Substitutions in a nanobody directed at a bacterial FeoA-like protein

The starting design was a 119-residue nanobody (VHH) modelled against the strands and adjoining loops of a bacterial ferrous iron transporter FeoA-like domain-containing protein. All structures and binding effects described here were computed, and none was measured in a laboratory.

Target sequence: MSTEPQVGKRSKLGELRKGASGQIVAVASEEGANYTQLLEMGLLEGARIEVVHEAPFGGDPIAVRVRGALIALRRNEANHITVELSSR

Starting nanobody: EVQLVESGGGLVKPGGSLRLSCAASGFTLSNYWNFWFRQAPGKEREFVSAIVDSGSTVYADSVKGRFTISRDNAKNSLYLQMNSLRAEDTAVYYCVTYIYTDDSEKTYWGQGTLVTVSS

Backbone model:
Amino acid sequence: MSTEPQVGKRSKLGELRKGASGQIVAVASEEGANYTQLLEMGLLEGARIEVVHEAPFGGDPIAVRVRGALIALRRNEANHITVELSSR
Amino acid sequence: EVQLVESGGGLVKPGGSLRLSCAASGFTLSNYWNFWFRQAPGKEREFVSAIVDSGSTVYADSVKGRFTISRDNAKNSLYLQMNSLRAEDTAVYYCVTYIYTDDSEKTYWGQGTLVTVSS
């Protein structure tokens, strides 16, 4: 499922800062078996996502909200997910 | 008053295990994001592990599979079980809590507990 690229920029989830939100537009299915785990946590194409917290000292890991659940991710794990940021 | 007091550090041989404890007072640990960070001599502080209020856990790659974060809500305490310790795990380990409200955020650190992994 893809979203219409009308307004928002696309960025890797792991590059986003606290307060950023948008819609997941791709989840990479790469080596390391990470993909199934991300999907099971609700990190699916089309889902809304918000970066809610960042750890102190470097901002890694991050906490993201997806469908009401708060999920902790390392930024390198999050970089398998592409987000189209909300319109300004 | 928010306080975090670590204990359980010590000298251990490579391959050994230690369990670190962090007693929290002045707030409820399970409402917030709780961490272990560490700082090796001459190095910057680095993330070790976190447990968020939902119970979701995350680990640094260098400790995944060897360390386990947990908490005991009845005792308001955070733990780090460290197995298969290596010389590279030598550091001062810090209990850290990120306390936030709608209009403020604050990070609290314990005093640290020293773990030395040496033959």

Residues are numbered sequentially along each chain, not by an antibody scheme. In CDR1, Trp33 lay against target His53, Glu54 and Pro61 to Ala63. The binder's Phe35, Phe37, Thr107 and Trp109 covered the target loop from Ala55 to Phe57. CDR2 followed the target from Leu70 to Arg74, and CDR3 reached target Lys18 and His53. In the framework, Phe47 rested on target Pro61 and Arg74, Asp61 hydrogen-bonded to target Asn76, and Lys64 formed a salt bridge with target Glu77.

1. V58T, in CDR2, gave a better predicted binder than the starting design. Valine had rested on target Pro61, Ala72, Leu73 and Arg74. Threonine, similar in shape but bearing a hydroxyl, kept that packing and added a hydrogen bond to target Glu77, a plausible source of the gain. Binder Val52 also came against target Ala72. This design became the running best.

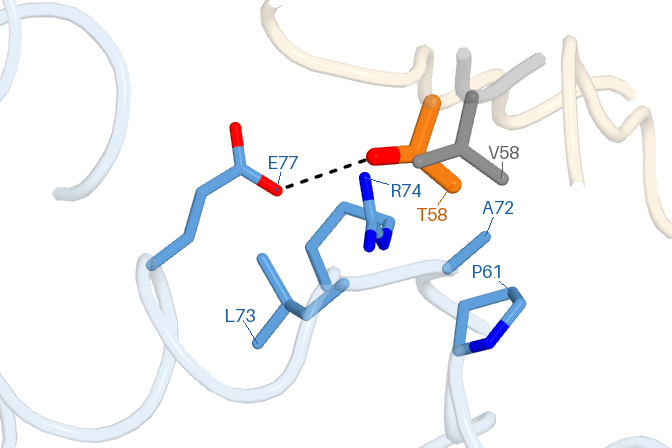
V58T with target Pro61, Ala72, Leu73, Arg74 and Glu77, showing the old side chain in gray, the new one in orange and target residues in blue. The close-ups each come from a single predicted structure, whose polar contacts are dashed; some don't hold up in repeat predictions, and the text doesn't count them.

2. Y59L, in CDR2, gave a poorer predicted binder than the running best. The backbone of Tyr59 had hydrogen-bonded to target Arg74, which leucine only grazed, and the salt bridge from binder Glu105 to target Lys18 was also lost. Because the bond to Arg74 came from the main chain, leucine presumably disturbed it indirectly.

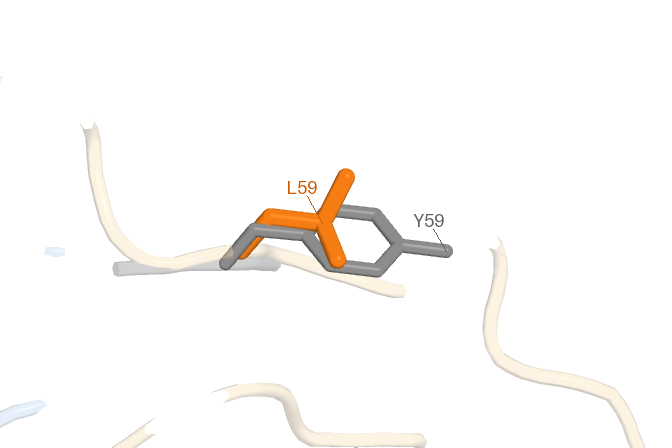
Close-up of Y59L in the binder.

3. With F35K, in CDR1, the design was much less likely to bind, by the model. Phe35 had lain on target Ala55 and Pro61, whereas the lysine variant could not be placed reliably. These nonpolar neighbours offer nothing to compensate a buried charge, which probably accounted for the loss.

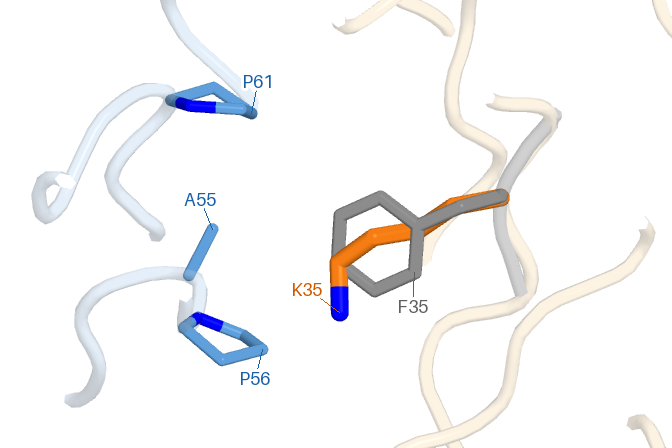
F35K laid onto the earlier design's pose, with target Ala55, Pro56 and Pro61.

4. With V52L/D53S, in CDR2, the modelled interface improved greatly. Val52 had reached only target Ala72, while the longer leucine spread across target Ala63, Leu70, Ile71 and Ala72. Binder residue 53 merely brushed target Leu70 as either aspartate or serine. Elsewhere, binder Thr107 regained contact with target Pro56, and binder Thr58 left target Leu73. Fuller coverage of the hydrophobic strand surface was a likely explanation, although the effects of the two substitutions were not separated. Both were carried forward.

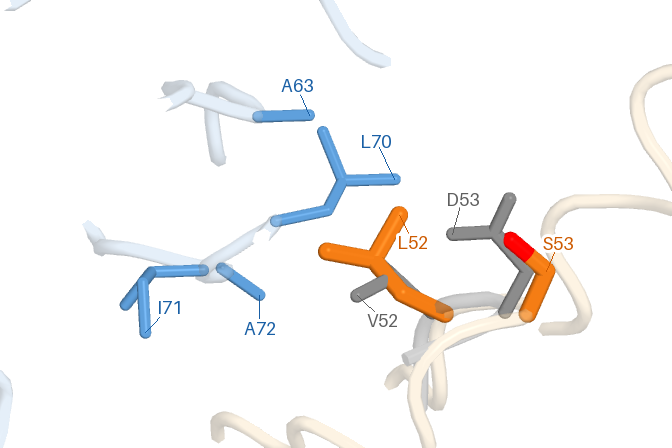
V52L/D53S with target Ala63, Leu70, Ile71 and Ala72.

5. S56F, in CDR2, produced a much poorer predicted binder. Ser56 had sat against target Ile71 and hydrogen-bonded to the backbone of target Ala72. With phenylalanine, the model found no dependable arrangement of the complex. A site so close to the target's main chain probably had little room for a ring.

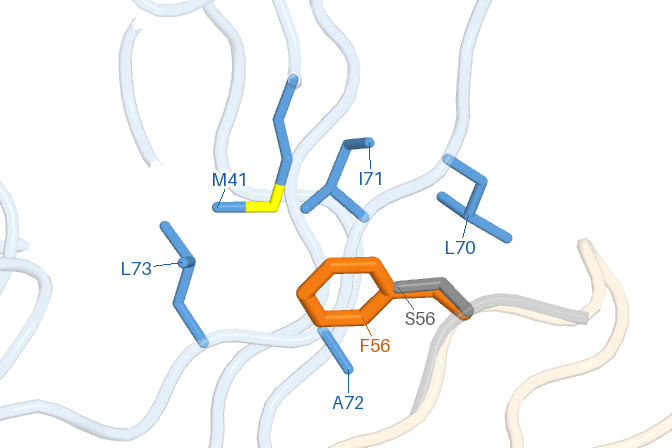
S56F laid onto the earlier design's pose, with target Met41 and Leu70 to Leu73.

6. With S56D, the modelled interface deteriorated sharply. Serine's packing and hydrogen bond gave way to glancing contact with target Met41 and Ala72, and binder Thr58 lost its bond to target Glu77. Aspartate is fairly small, so size was probably not the only constraint: its carboxylate is costly to desolvate and cannot donate a hydrogen bond as a hydroxyl can.

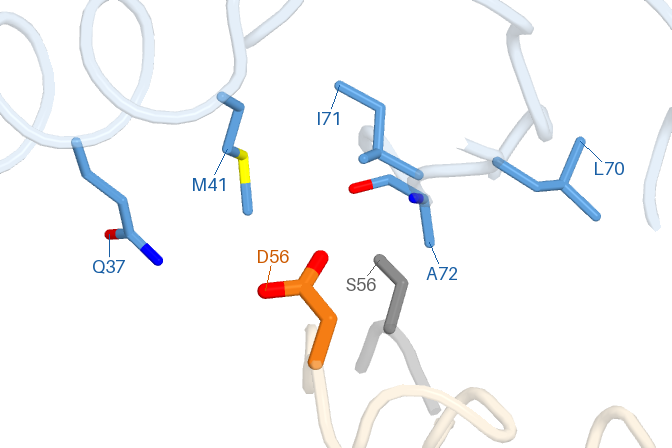
S56D with target Gln37, Met41, Leu70, Ile71 and Ala72.

7. S54K, in CDR2, made binding much less likely, by the model. Ser54 had touched target Leu70 and hydrogen-bonded to its backbone, but lysine held no consistent contact with the target. A long, flexible, charged side chain appeared unable to reproduce serine's short-range fit against the strand.

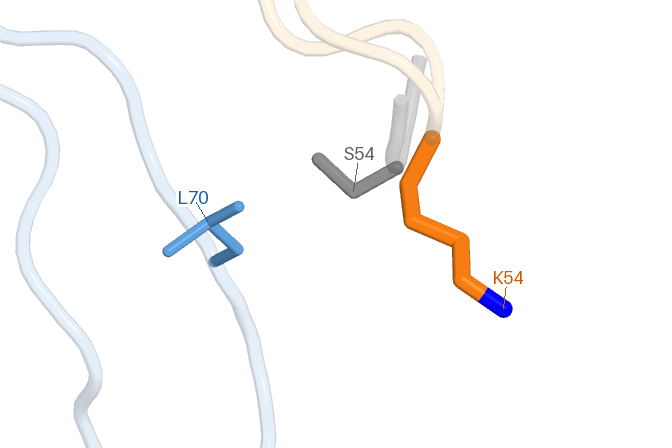
S54K with target Leu70.

8. L52M, in CDR2, gave a much poorer predicted binder. Methionine kept leucine's contacts with target Ala63, Leu70 and Ala72 but lost target Ile71. Leucine's branched shape may have suited this surface better than a flexible, unbranched chain, though so modest a change in contacts did not fully explain the size of the drop.

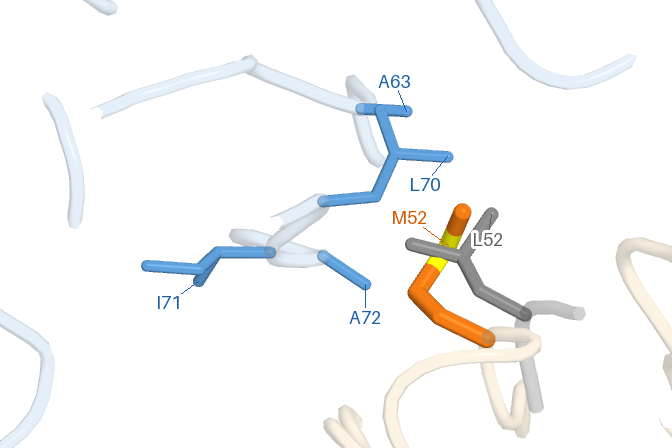
L52M with target Ala63, Leu70, Ile71 and Ala72.

9. The L52V/S56K variant was far less likely to bind, by the model. Binder Leu52 and Ser56 had together held the target strand from Leu70 to Ala72, and without them no reliable complex emerged. Valine shortened the hydrophobic side chain, while lysine put bulk and charge in place of a hydroxyl. Earlier designs had docked with Val52, which cast suspicion on the lysine, but neither substitution was tested alone here.

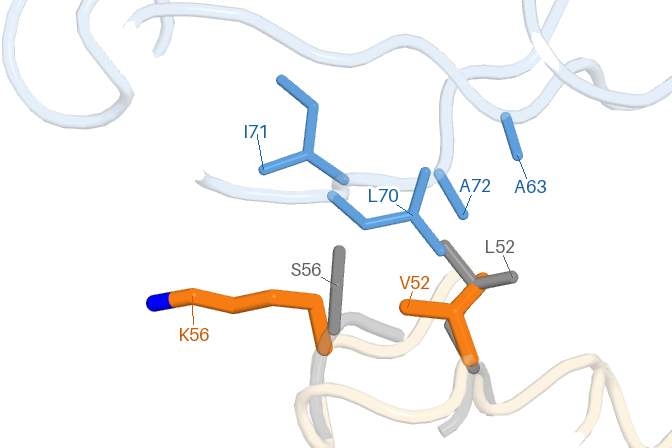
L52V/S56K with target Ala63, Leu70, Ile71 and Ala72.

10. With S54M, the modelled interface deteriorated greatly. Methionine lost serine's packing and hydrogen bond at target Leu70 and found no lasting contact of its own. Since this neutral side chain fared as lysine had, added length or the missing hydroxyl seemed a better explanation than charge.

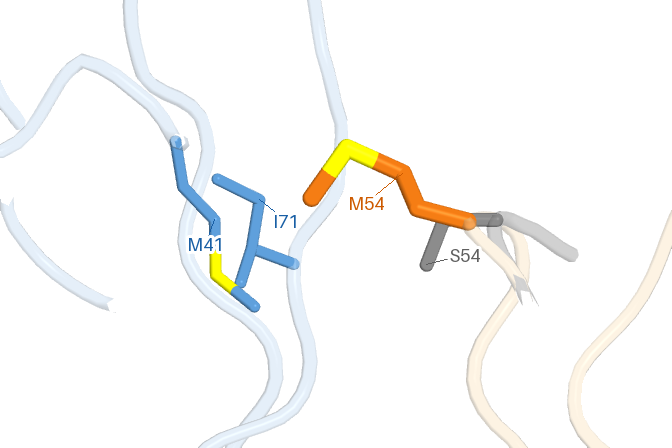
S54M with target Met41 and Ile71, the old binder laid onto the new pose.

11. Y59D left the design about as likely to bind, by the model. Aspartate preserved the main-chain hydrogen bond to target Arg74 that tyrosine had made and leucine had lost. This suggested that backbone placement mattered more here than an aromatic ring. The running best retained Tyr59.

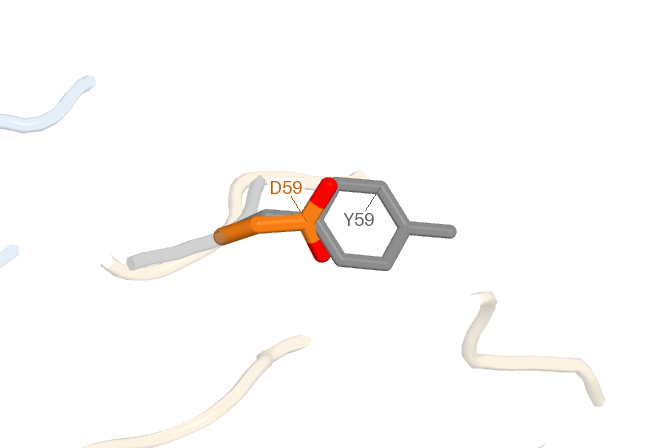
Close-up of Y59D in the binder.

12. Y98L, in CDR3, yielded a better predicted binder. Tyr98 had pressed against target His53 and Pro56, whereas leucine only skimmed target His53 and Glu54. The gains appeared elsewhere: binder Phe37 met target Pro56, and binder Glu105 settled against target Lys18 and hydrogen-bonded to target His53. The smaller side chain may have let its neighbours fit more closely. Binder Thr58 lost its hydrogen bond to target Glu77, so that bond was apparently dispensable in this setting. Y98L joined the running best.

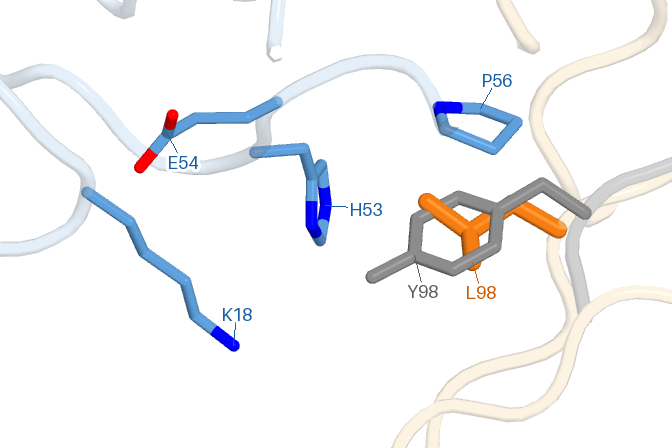
Y98L with target Lys18, His53, Glu54 and Pro56.

13. With S53D/T58I, in CDR2, the modelled interface deteriorated severely. Binder residue 53 stayed at the fringe of target Leu70. Isoleucine extended threonine's contacts with target Pro61 and Ala72 to Leu73 and Arg74, while binder Leu98 and Trp109 gained target His53 and Pro56, respectively. However, binder Leu52, Ser54 and Ser56 lost their respective packing against target Ala63, Leu70 and Ile71. Loosening of this CDR2 segment may have outweighed the gains, and either substitution could have caused it.

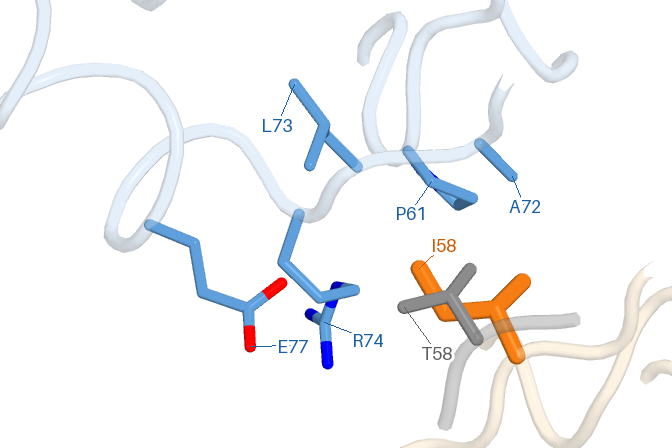
T58I with target Pro61, Ala72, Leu73, Arg74 and Glu77.

14. S54L resulted in a poorer predicted binder. Leucine made only marginal contact with target Leu70 and could not supply serine's hydrogen bond to its backbone. The penalty was smaller than those of lysine and methionine on the previous running best, but all three results pointed to a preference for a small hydroxyl-bearing residue.

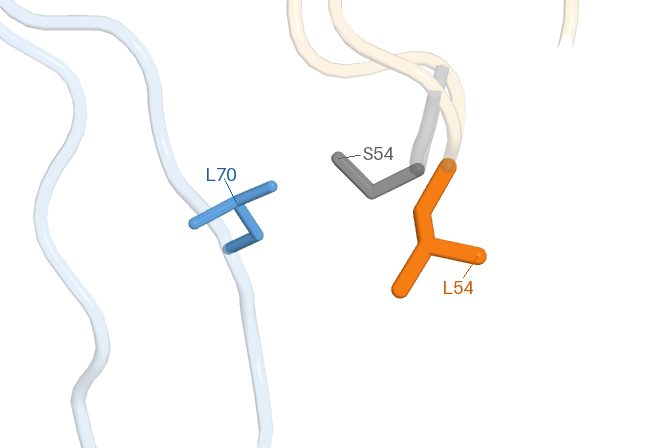
S54L with target Leu70.

15. With W33F, in CDR1, the modelled interface was about as good as before. Tryptophan had spanned target His53 to Ala55 and Pro61 to Ala63. Phenylalanine kept target His53, Ile62 and Ala63, gave up the others and added Ala72. A smaller aromatic ring thus seemed sufficient but offered no advantage, and Trp33 was retained.

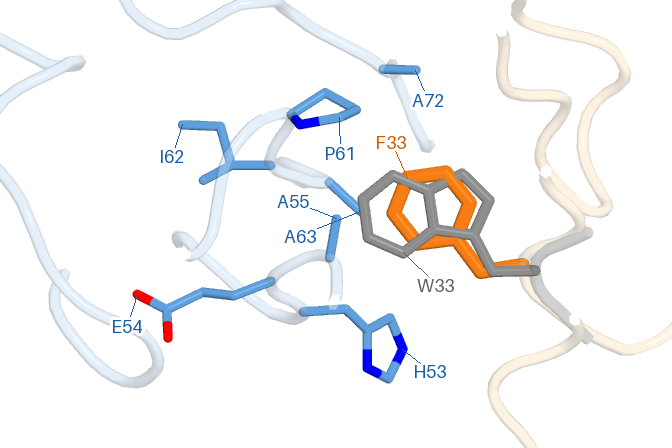
W33F with target His53 to Ala55, Pro61 to Ala63, and Ala72.

16. L52D made the design much less likely to bind, by the model. Leucine had covered target Ala63, Leu70, Ile71 and Ala72, whereas the aspartate variant had no trustworthy placement. The two side chains branch alike, so the likely problem was a carboxylate facing a nonpolar patch with no partner for its charge.

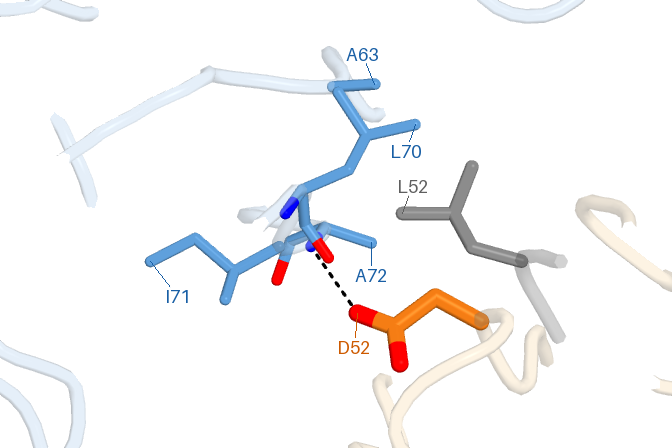
L52D with target Ala63, Leu70, Ile71 and Ala72.

17. T57W, in CDR2, gave a comparable predicted binder. Threonine and tryptophan each made only faint contact with target Ala72. Tolerance of so much added bulk suggested that this side chain pointed away from the interface, unlike its neighbour Ser56. The substitution was not carried forward.

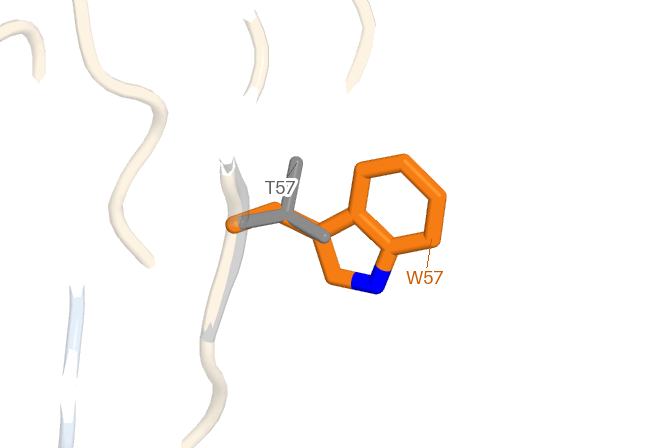
Close-up of T57W in the binder.

18. F35D/S56R, spanning CDR1 and CDR2, produced a far poorer predicted binder. Phe35 had covered target Ala55 and Pro56, and Ser56 had engaged target Ile71 and the Ala72 backbone. The variant could not be positioned with confidence. Blame could not be assigned to one substitution, but charged residues had already been unfavourable at each position separately.

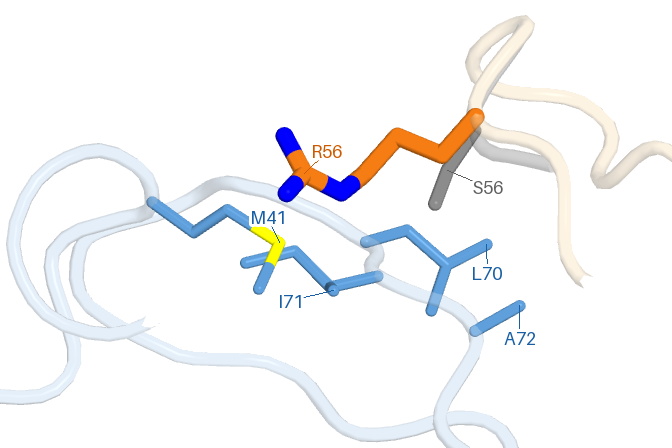
S56R laid onto the earlier design's pose, with target Met41, Leu70, Ile71 and Ala72.

The best design overall came from round 12 and carried V52L/D53S/V58T/Y98L. It was a much better predicted binder than the starting nanobody, and its interface was modelled with confidence.

Final nanobody: EVQLVESGGGLVKPGGSLRLSCAASGFTLSNYWNFWFRQAPGKEREFVSAILSSGSTTYADSVKGRFTISRDNAKNSLYLQMNSLRAEDTAVYYCVTLIYTDDSEKTYWGQGTLVTVSS

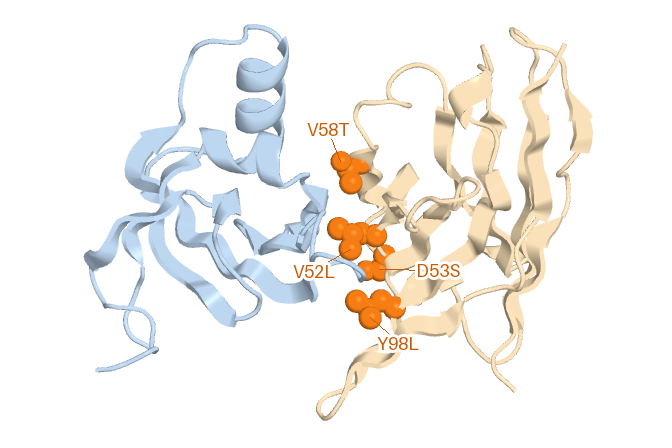
The whole final complex, with the target in pale blue, the binder in pale orange and side chains that differ from the start as orange spheres.

For this target, the predictions favoured a close fit of CDR2 to the target strand from Leu70 to Ala72. Binder position 52 was best served by leucine on the hydrophobic surface, and positions 54 and 56 by serines hydrogen-bonded to the target backbone. Threonine was preferred to valine at binder position 58, and position 59 tolerated residues that preserved its main-chain bond to target Arg74. Ser53 accompanied the large gain, but its own contribution was unresolved.

Elsewhere on the binder, the predictions supported either tryptophan or phenylalanine at 33, phenylalanine at 35 against target Ala55 and Pro56, and leucine over tyrosine at 98. Framework contacts with target Phe57, Asn76 and Glu77 persisted but were not tested by substitution. The model argued against charge at binder positions 35, 52 and 56, larger side chains at 54 and 56, and even the conservative exchange of Leu52 for methionine.